Side-chain swaps in a minibinder against a Paenibacillus sigma-70 region 4 protein

The binder covered a largely helical surface on the RNA polymerase sigma-70 region 4 domain-containing protein from Paenibacillus. This surface comprised an acidic stretch near the N-terminus, a lysine-rich stretch bearing a tyrosine, and the C-terminal tail.

Target sequence: MLAEQLELFPRATKEDIEATRQLLDEYVACVNNVKVLEEDGIEKLDPEEKKTYDKSVYKINRLNRAVKLIVNQDIREIIKYRYIEGNGHSLTIQKYAKVMDVSTVNRKINKGIESIADSLIKW

Starting minibinder, 87 residues: SEEAERLLEEFKRLIRELEEIEEEHPDNEALKRAVKPLAYDYEDFEDRIDKAERSGKGNERMIRIWMSVIRRRIEQIRALIEKARSS

Binder helix 2 lay mainly against target K51, D54, K55, Y58 and K59, while helix 3 met target E15, D16, E18, A19 and Q22 and reached the tail. Each design was made from, and compared with, the best sequence up to that point, called the parent sequence. All structures, and all gains, losses and neutral effects, were computed rather than measured.

Design 1. The swaps were R48T and L80Q. Binder R48, on helix 2, had formed a hydrogen bond with target Q22 and a salt bridge with E26, close to the like-charged K59; binder L80, on helix 3, had no lasting contact. The model output was greatly impaired binding. T48 kept the hydrogen bond but not the salt bridge, and Q80 remained free. The binder shifted, pairing its own K51 with target E26 and losing contacts at target D54 and Y58. Removing the long, positive side chain may have unseated helix 2, although its effect was not isolated.

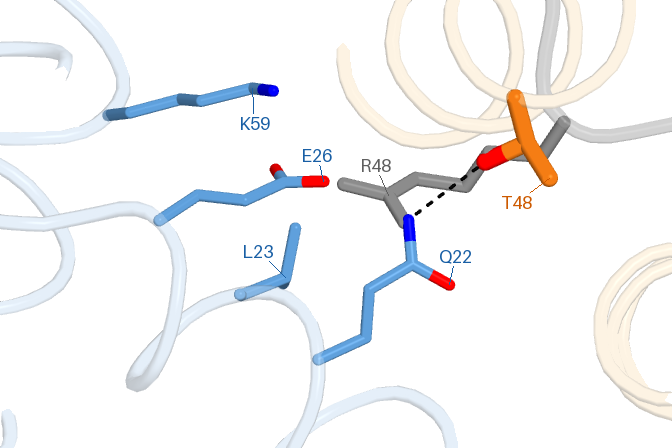
R48T with target Q22, L23, E26 and K59, showing the old side chain in gray, the new one in orange and target residues in blue. Here and below, any dashes link polar atoms that lie close in one sampled model; some don't hold up in repeat predictions, and the text doesn't count them.

Design 2. R61H and R72V replaced two helix 3 arginines. R61 had paired with target E18, and R72 had paired with target D16 while resting against I121. According to the model, the swaps severely weakened the interface. No reliable placement of the binder emerged, possibly because it had lost positive charge facing the acidic stretch.

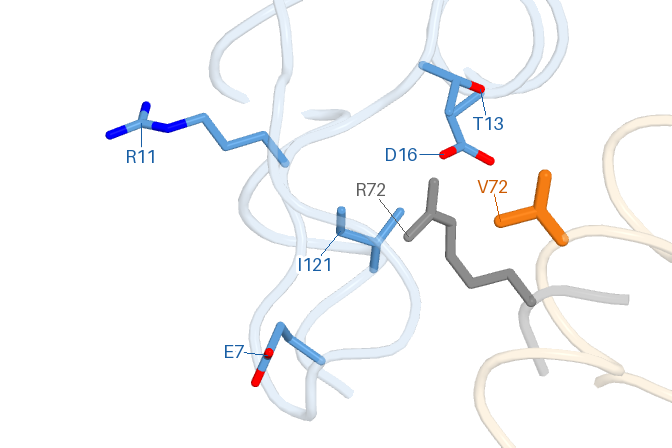
R72V with target E7, R11, T13, D16 and I121.

Design 3. R72I replaced the same partner of target D16 and I121, and A79H altered a helix 3 position without stable contact. Predicted affinity fell far below that of the parent sequence. The bound arrangement was again uncertain. Taken with design 2, this suggested that a branched hydrocarbon was a poor substitute for arginine beside an aspartate.

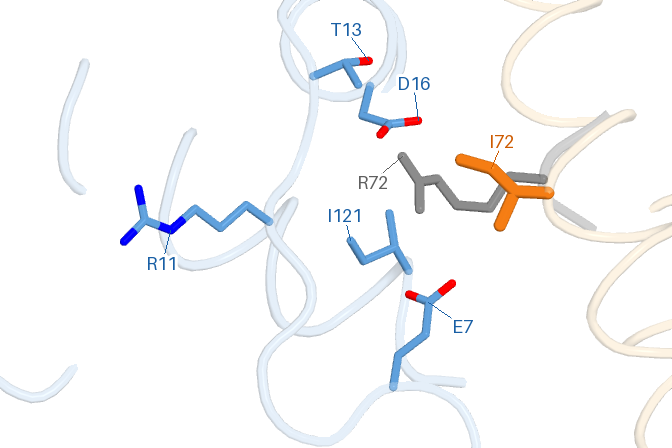
R72I laid onto the parent's pose, with target E7, R11, T13, D16 and I121.

Design 4. Y40H and W66Y changed two aromatic residues. Y40, on helix 2, had lain across target D54, K55 and Y58; W66, on helix 3, had covered target A19 and Q22 and hydrogen-bonded to the latter. The computed call was weaker binding than the parent sequence. H40 reached only target Y58, and Y66 only A19. The smaller rings probably covered less surface, but their separate effects were unresolved.

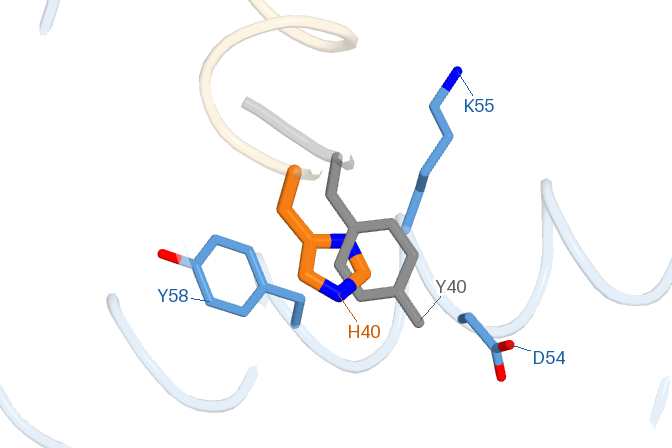
Y40H with target D54, K55 and Y58.

Design 5. R64Y and R72Q both lay on helix 3, where R64 had grazed target E15 and R72 had engaged target D16 and I121. The model returned impaired binding. Y64 rested on target E15, and Q72 hydrogen-bonded to D16 without reaching I121. A neutral hydrogen bond may have replaced only part of what the arginine supplied.

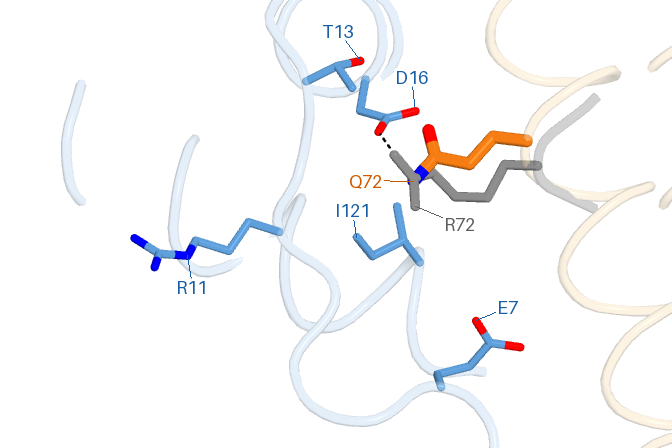
R72Q with target E7, R11, T13, D16 and I121.

Design 6. P37I replaced a helix 2 proline lying against target Y58, and V69L replaced a helix 3 valine that brushed target E15, D16 and A19. The model indicated a much weaker interface. It gave no dependable complex, so contacts could not explain the loss. One possibility was that leucine was too large for the space at binder position 69.

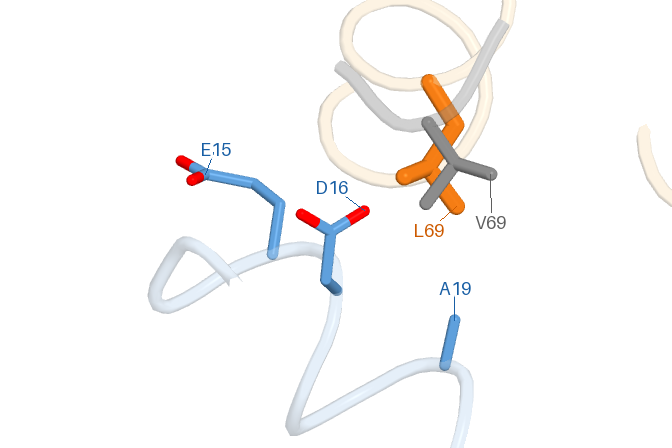
V69L with target E15, D16 and A19.

Design 7. P37I was combined with W66Y, replacing the proline on target Y58 and the tryptophan on target A19 and Q22. Predicted affinity improved greatly, and this design became the parent sequence. I37 packed against target R62 and W123, while Y66 touched A19. Binder A34 and L38 also closed on target W123, and binder E43 met target K55. A nonpolar patch around the terminal tryptophan plausibly explained the gain. Both swaps had appeared in poorer designs with other partners, and neither could be credited alone.

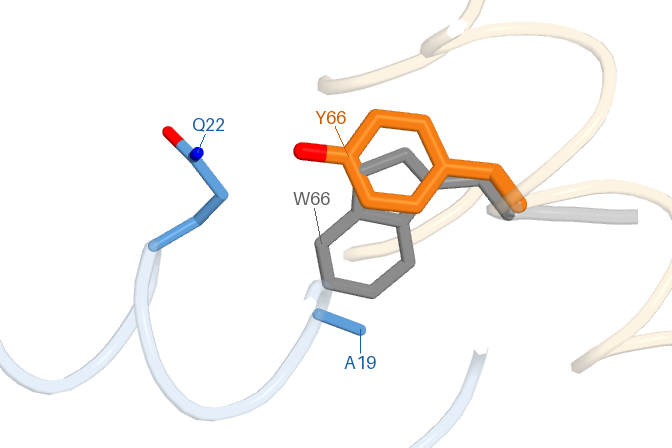
W66Y with target A19 and Q22.

Design 8. Y40D and V69I were made in the new parent, where Y40 contacted target K55 and Y58, and V69 contacted target E15. Binding was predicted to be far weaker. D40 retained only target Y58, I69 stayed on E15, and salt bridges from binder E43 to target K55 and binder R73 to target D16 disappeared. As in design 4, losing the broad tyrosine ring may have been costly, though added bulk at position 69 could also have contributed.

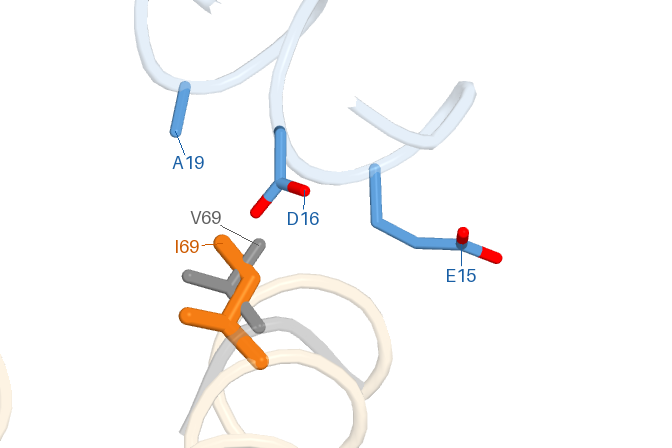
V69I with target E15, D16 and A19.

Design 9. N28M changed a binder loop residue that skimmed target L2, and V69N changed the valine against target E15. The model output was severely impaired binding. The binder could not be placed with confidence. Leucine, isoleucine and asparagine had now all accompanied large losses at position 69, suggesting a preference for valine's compact, nonpolar shape, although none was tested alone.

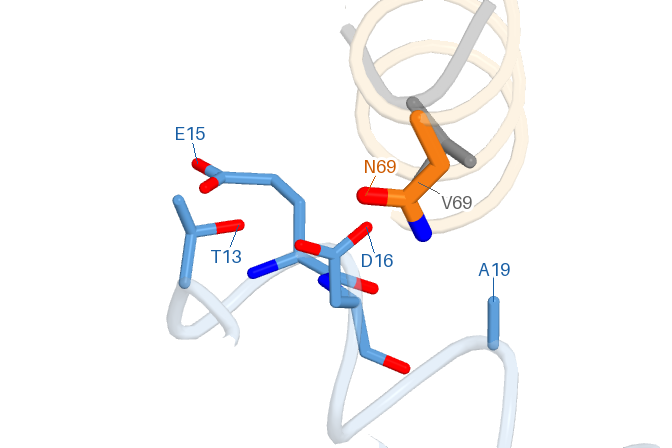
V69N laid onto the parent's pose, with target T13, E15, D16 and A19.

Design 10. The swaps were I37V and R72N. In the parent sequence, I37 touched target R62 and W123, and R72 lay against target T13. The model described a greatly weakened interface. V37 held target W123 but lost R62, and N72 only grazed T13 and D16. Both shorter side chains appeared to lack the necessary reach.

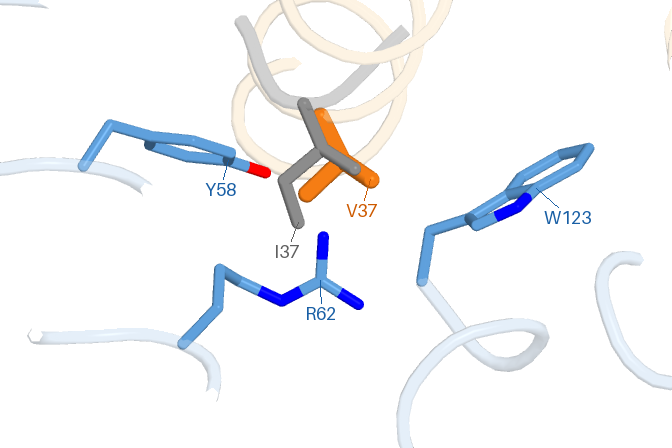
I37V with target Y58, R62 and W123.

Design 11. I37K replaced the isoleucine on target R62 and W123, and K83Y replaced a helix 3 lysine with no persistent contact. Predicted affinity diminished relative to the parent sequence. K37 lay against target R62, K122 and W123, and Y83 reached target L2, but the salt bridges to target K55 and D16 were lost. Lysine's carbon chain could still pack, yet its positive charge beside target R62 probably carried a penalty.

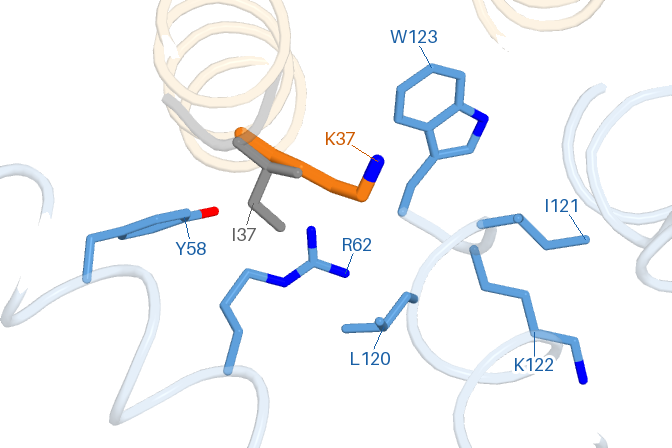
I37K with target Y58, R62, L120, I121, K122 and W123.

Design 12. A30T changed a helix 2 alanine in marginal contact with target A3, and M62Q changed a helix 3 methionine resting on target E18 and Q22. The computed call was improved binding, and both swaps were carried into a new parent sequence. Q62 hydrogen-bonded to target Q22, as did binder R48 and Y66. T30 only brushed target W123, but binder R33 now packed against it. The gain may have come from the polar network at Q22, whose amide both donates and accepts hydrogen bonds, from fuller enclosure of W123, or from both.

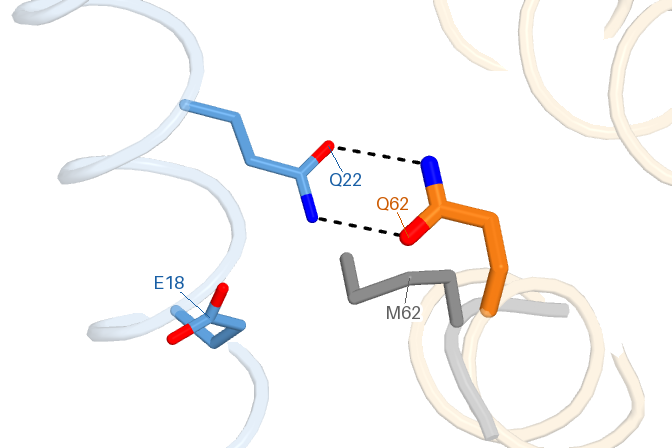
M62Q with target E18 and Q22.

Design 13. D47E lengthened a helix 2 residue that had no regular contact in this parent, and S68A altered a helix 3 serine against target E15. The model returned essentially unaltered binding, and the parent was kept. E47 formed a salt bridge with target K55, and A68 still touched E15. The serine hydroxyl seemed dispensable, and the added ion pair may have done little more than replace interactions with water.

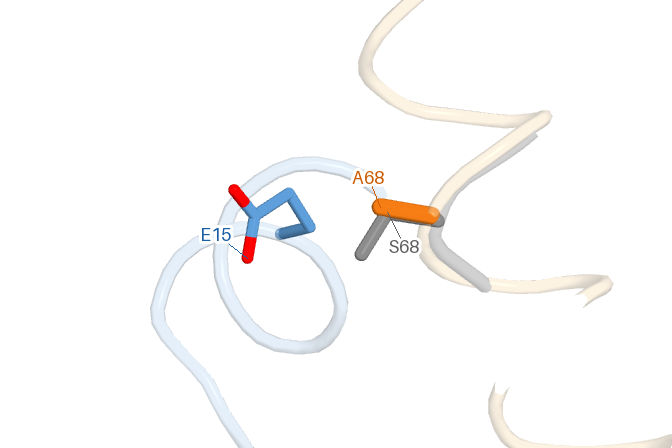
S68A with target E15.

Design 14. R48K replaced the arginine that bonded to target Q22 and E26 near K59, and E75A replaced a noncontacting helix 3 glutamate. In the model, the interface stayed about as strong, and neither swap was adopted. K48 kept the salt bridge to target E26 but lost the hydrogen bond to Q22. Binder D47 and R72 gained salt bridges to target K55 and D16, while binder D44 approached the like-charged target E26. Compared with design 1, this suggested that charge mattered more than the hydrogen bond at position 48.

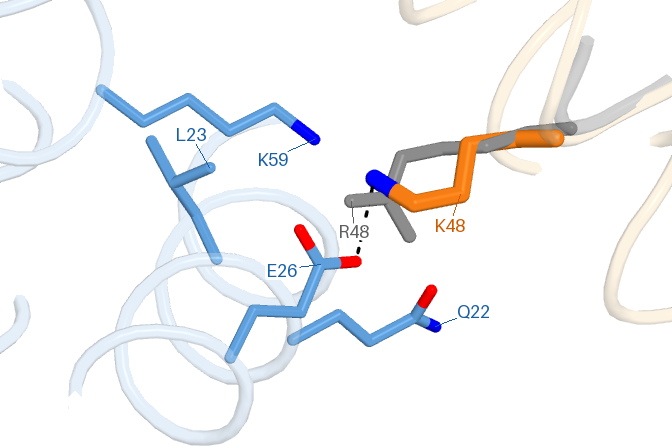
R48K with target Q22, L23, E26 and K59.

Design 15. I21L, on helix 1, and S55A, on helix 2, changed residues with no sustained target contact. Predicted affinity was roughly retained, and the parent sequence stood. Neither new residue engaged the target, consistent with tolerance of conservative swaps outside the interface.

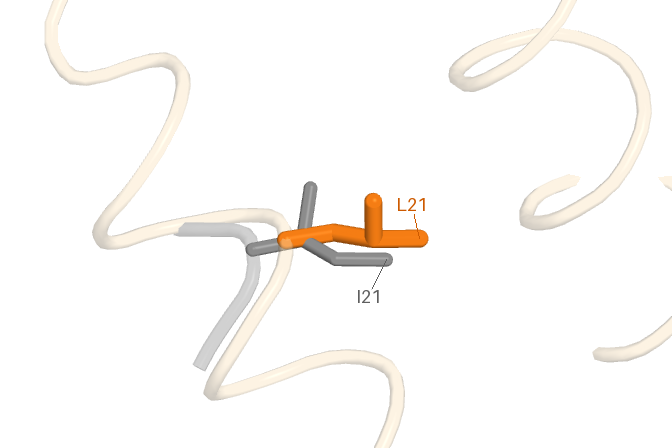
I21L, with no target residue near enough to be drawn.

Design 16. R48K and S68A were paired, changing the arginine at target Q22 and E26 and the serine at target E15. Computed binding was about the same, so the parent sequence remained. K48 again paired with target E26, with binder D44 close to that glutamate, and A68 stayed on target E15. Preserving the charge at one site and the small size at the other apparently sufficed.

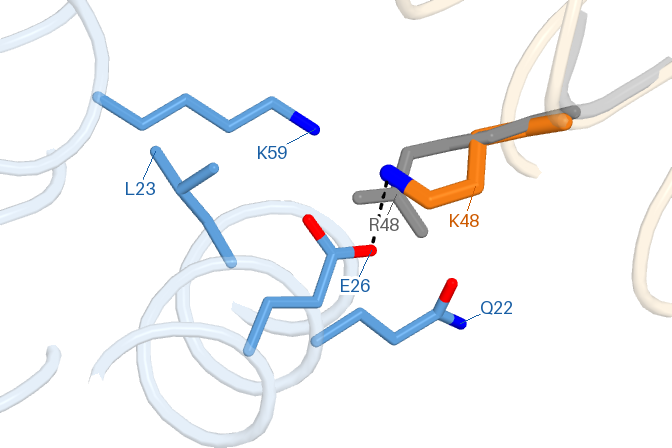
R48K beside target Q22, L23, E26 and K59.

Design 17. L38F changed a helix 2 leucine against target W123, and Y66R changed the tyrosine that covered target A19 and Q22 and hydrogen-bonded to Q22. The model output was greatly impaired binding. F38 made no lasting contact, and R66 kept target A19 and the hydrogen bond but no longer packed against Q22. Binder R33, I37 and R48 lost their respective contacts with target W123, R62 and Q22. Disruption around W123 and Q22 probably outweighed new contacts elsewhere, including a salt bridge from binder R61 to target E18.

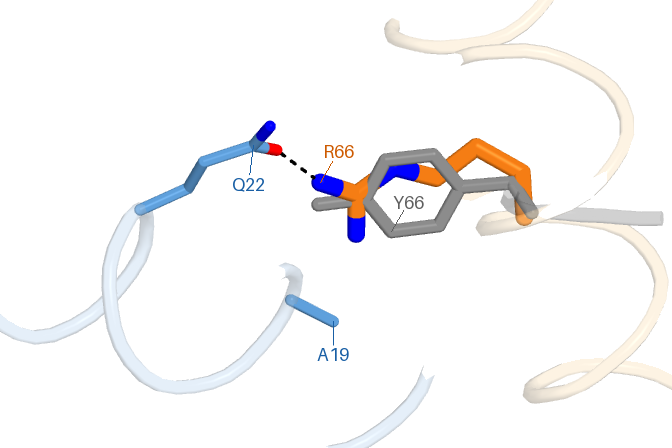
Y66R with target A19 and Q22.

Design 18. D41N altered a helix 2 aspartate that lightly touched target Y58, and Y66D replaced the tyrosine on target A19 and Q22. Binding was predicted to be far weaker than for the parent sequence. No trustworthy bound structure resulted. Exchanging a ring for a short, negative side chain near the acidic stretch was a plausible cause, although D41N could not be excluded.

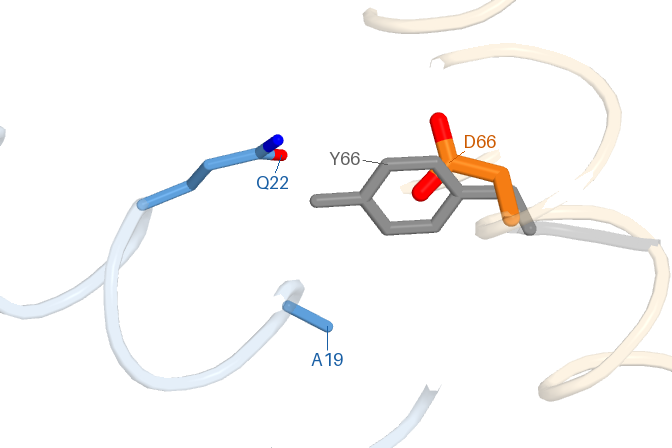
Y66D with target A19 and Q22.

Design 12 was the best overall. It carried A30T, P37I, M62Q and W66Y, had a confidently modelled interface, and was predicted to bind far better than the starting minibinder.

Final sequence: SEEAERLLEEFKRLIRELEEIEEEHPDNETLKRAVKILAYDYEDFEDRIDKAERSGKGNERQIRIYMSVIRRRIEQIRALIEKARSS

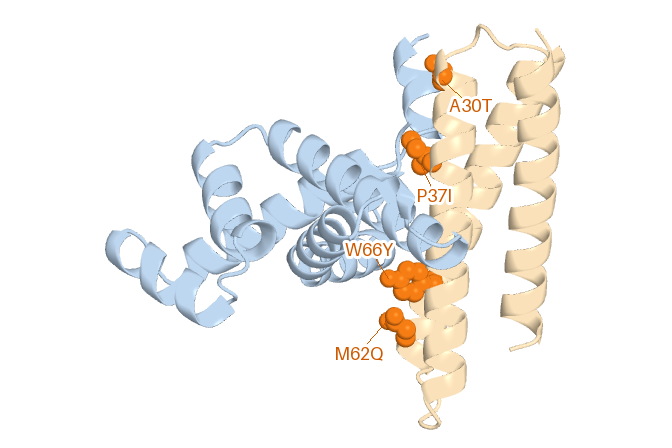
The whole final complex, with the target in pale blue, the binder in pale orange and side chains that differ from the start as orange spheres.

The predictions favored a binder that enclosed target W123 and supplied hydrogen bonds to target Q22, though all preferences were inferred from paired swaps. Binder R33, A34, I37, L38, Q76 and L80 surrounded the tryptophan, with position 37 best served by a nonpolar side chain long enough to reach target R62 as well. Binder R48, Q62 and Y66 bonded to the glutamine, and the ring at position 66 also covered target A19. Elsewhere on the binder, the predictions favored tyrosine at 40 against target Y58, arginine or lysine at 48 opposite E26, serine or alanine at 68 and valine at 69 against E15, and a long arginine at 72 near P10, T13 and D16.

The changes to avoid, by the same predictions, were shortening binder position 37 or making it positive, enlarging 38, replacing the tyrosine at 40 with a smaller polar residue, removing the charge at 48 or the ring at 66, making 69 larger or polar, and placing a shorter neutral residue at 72.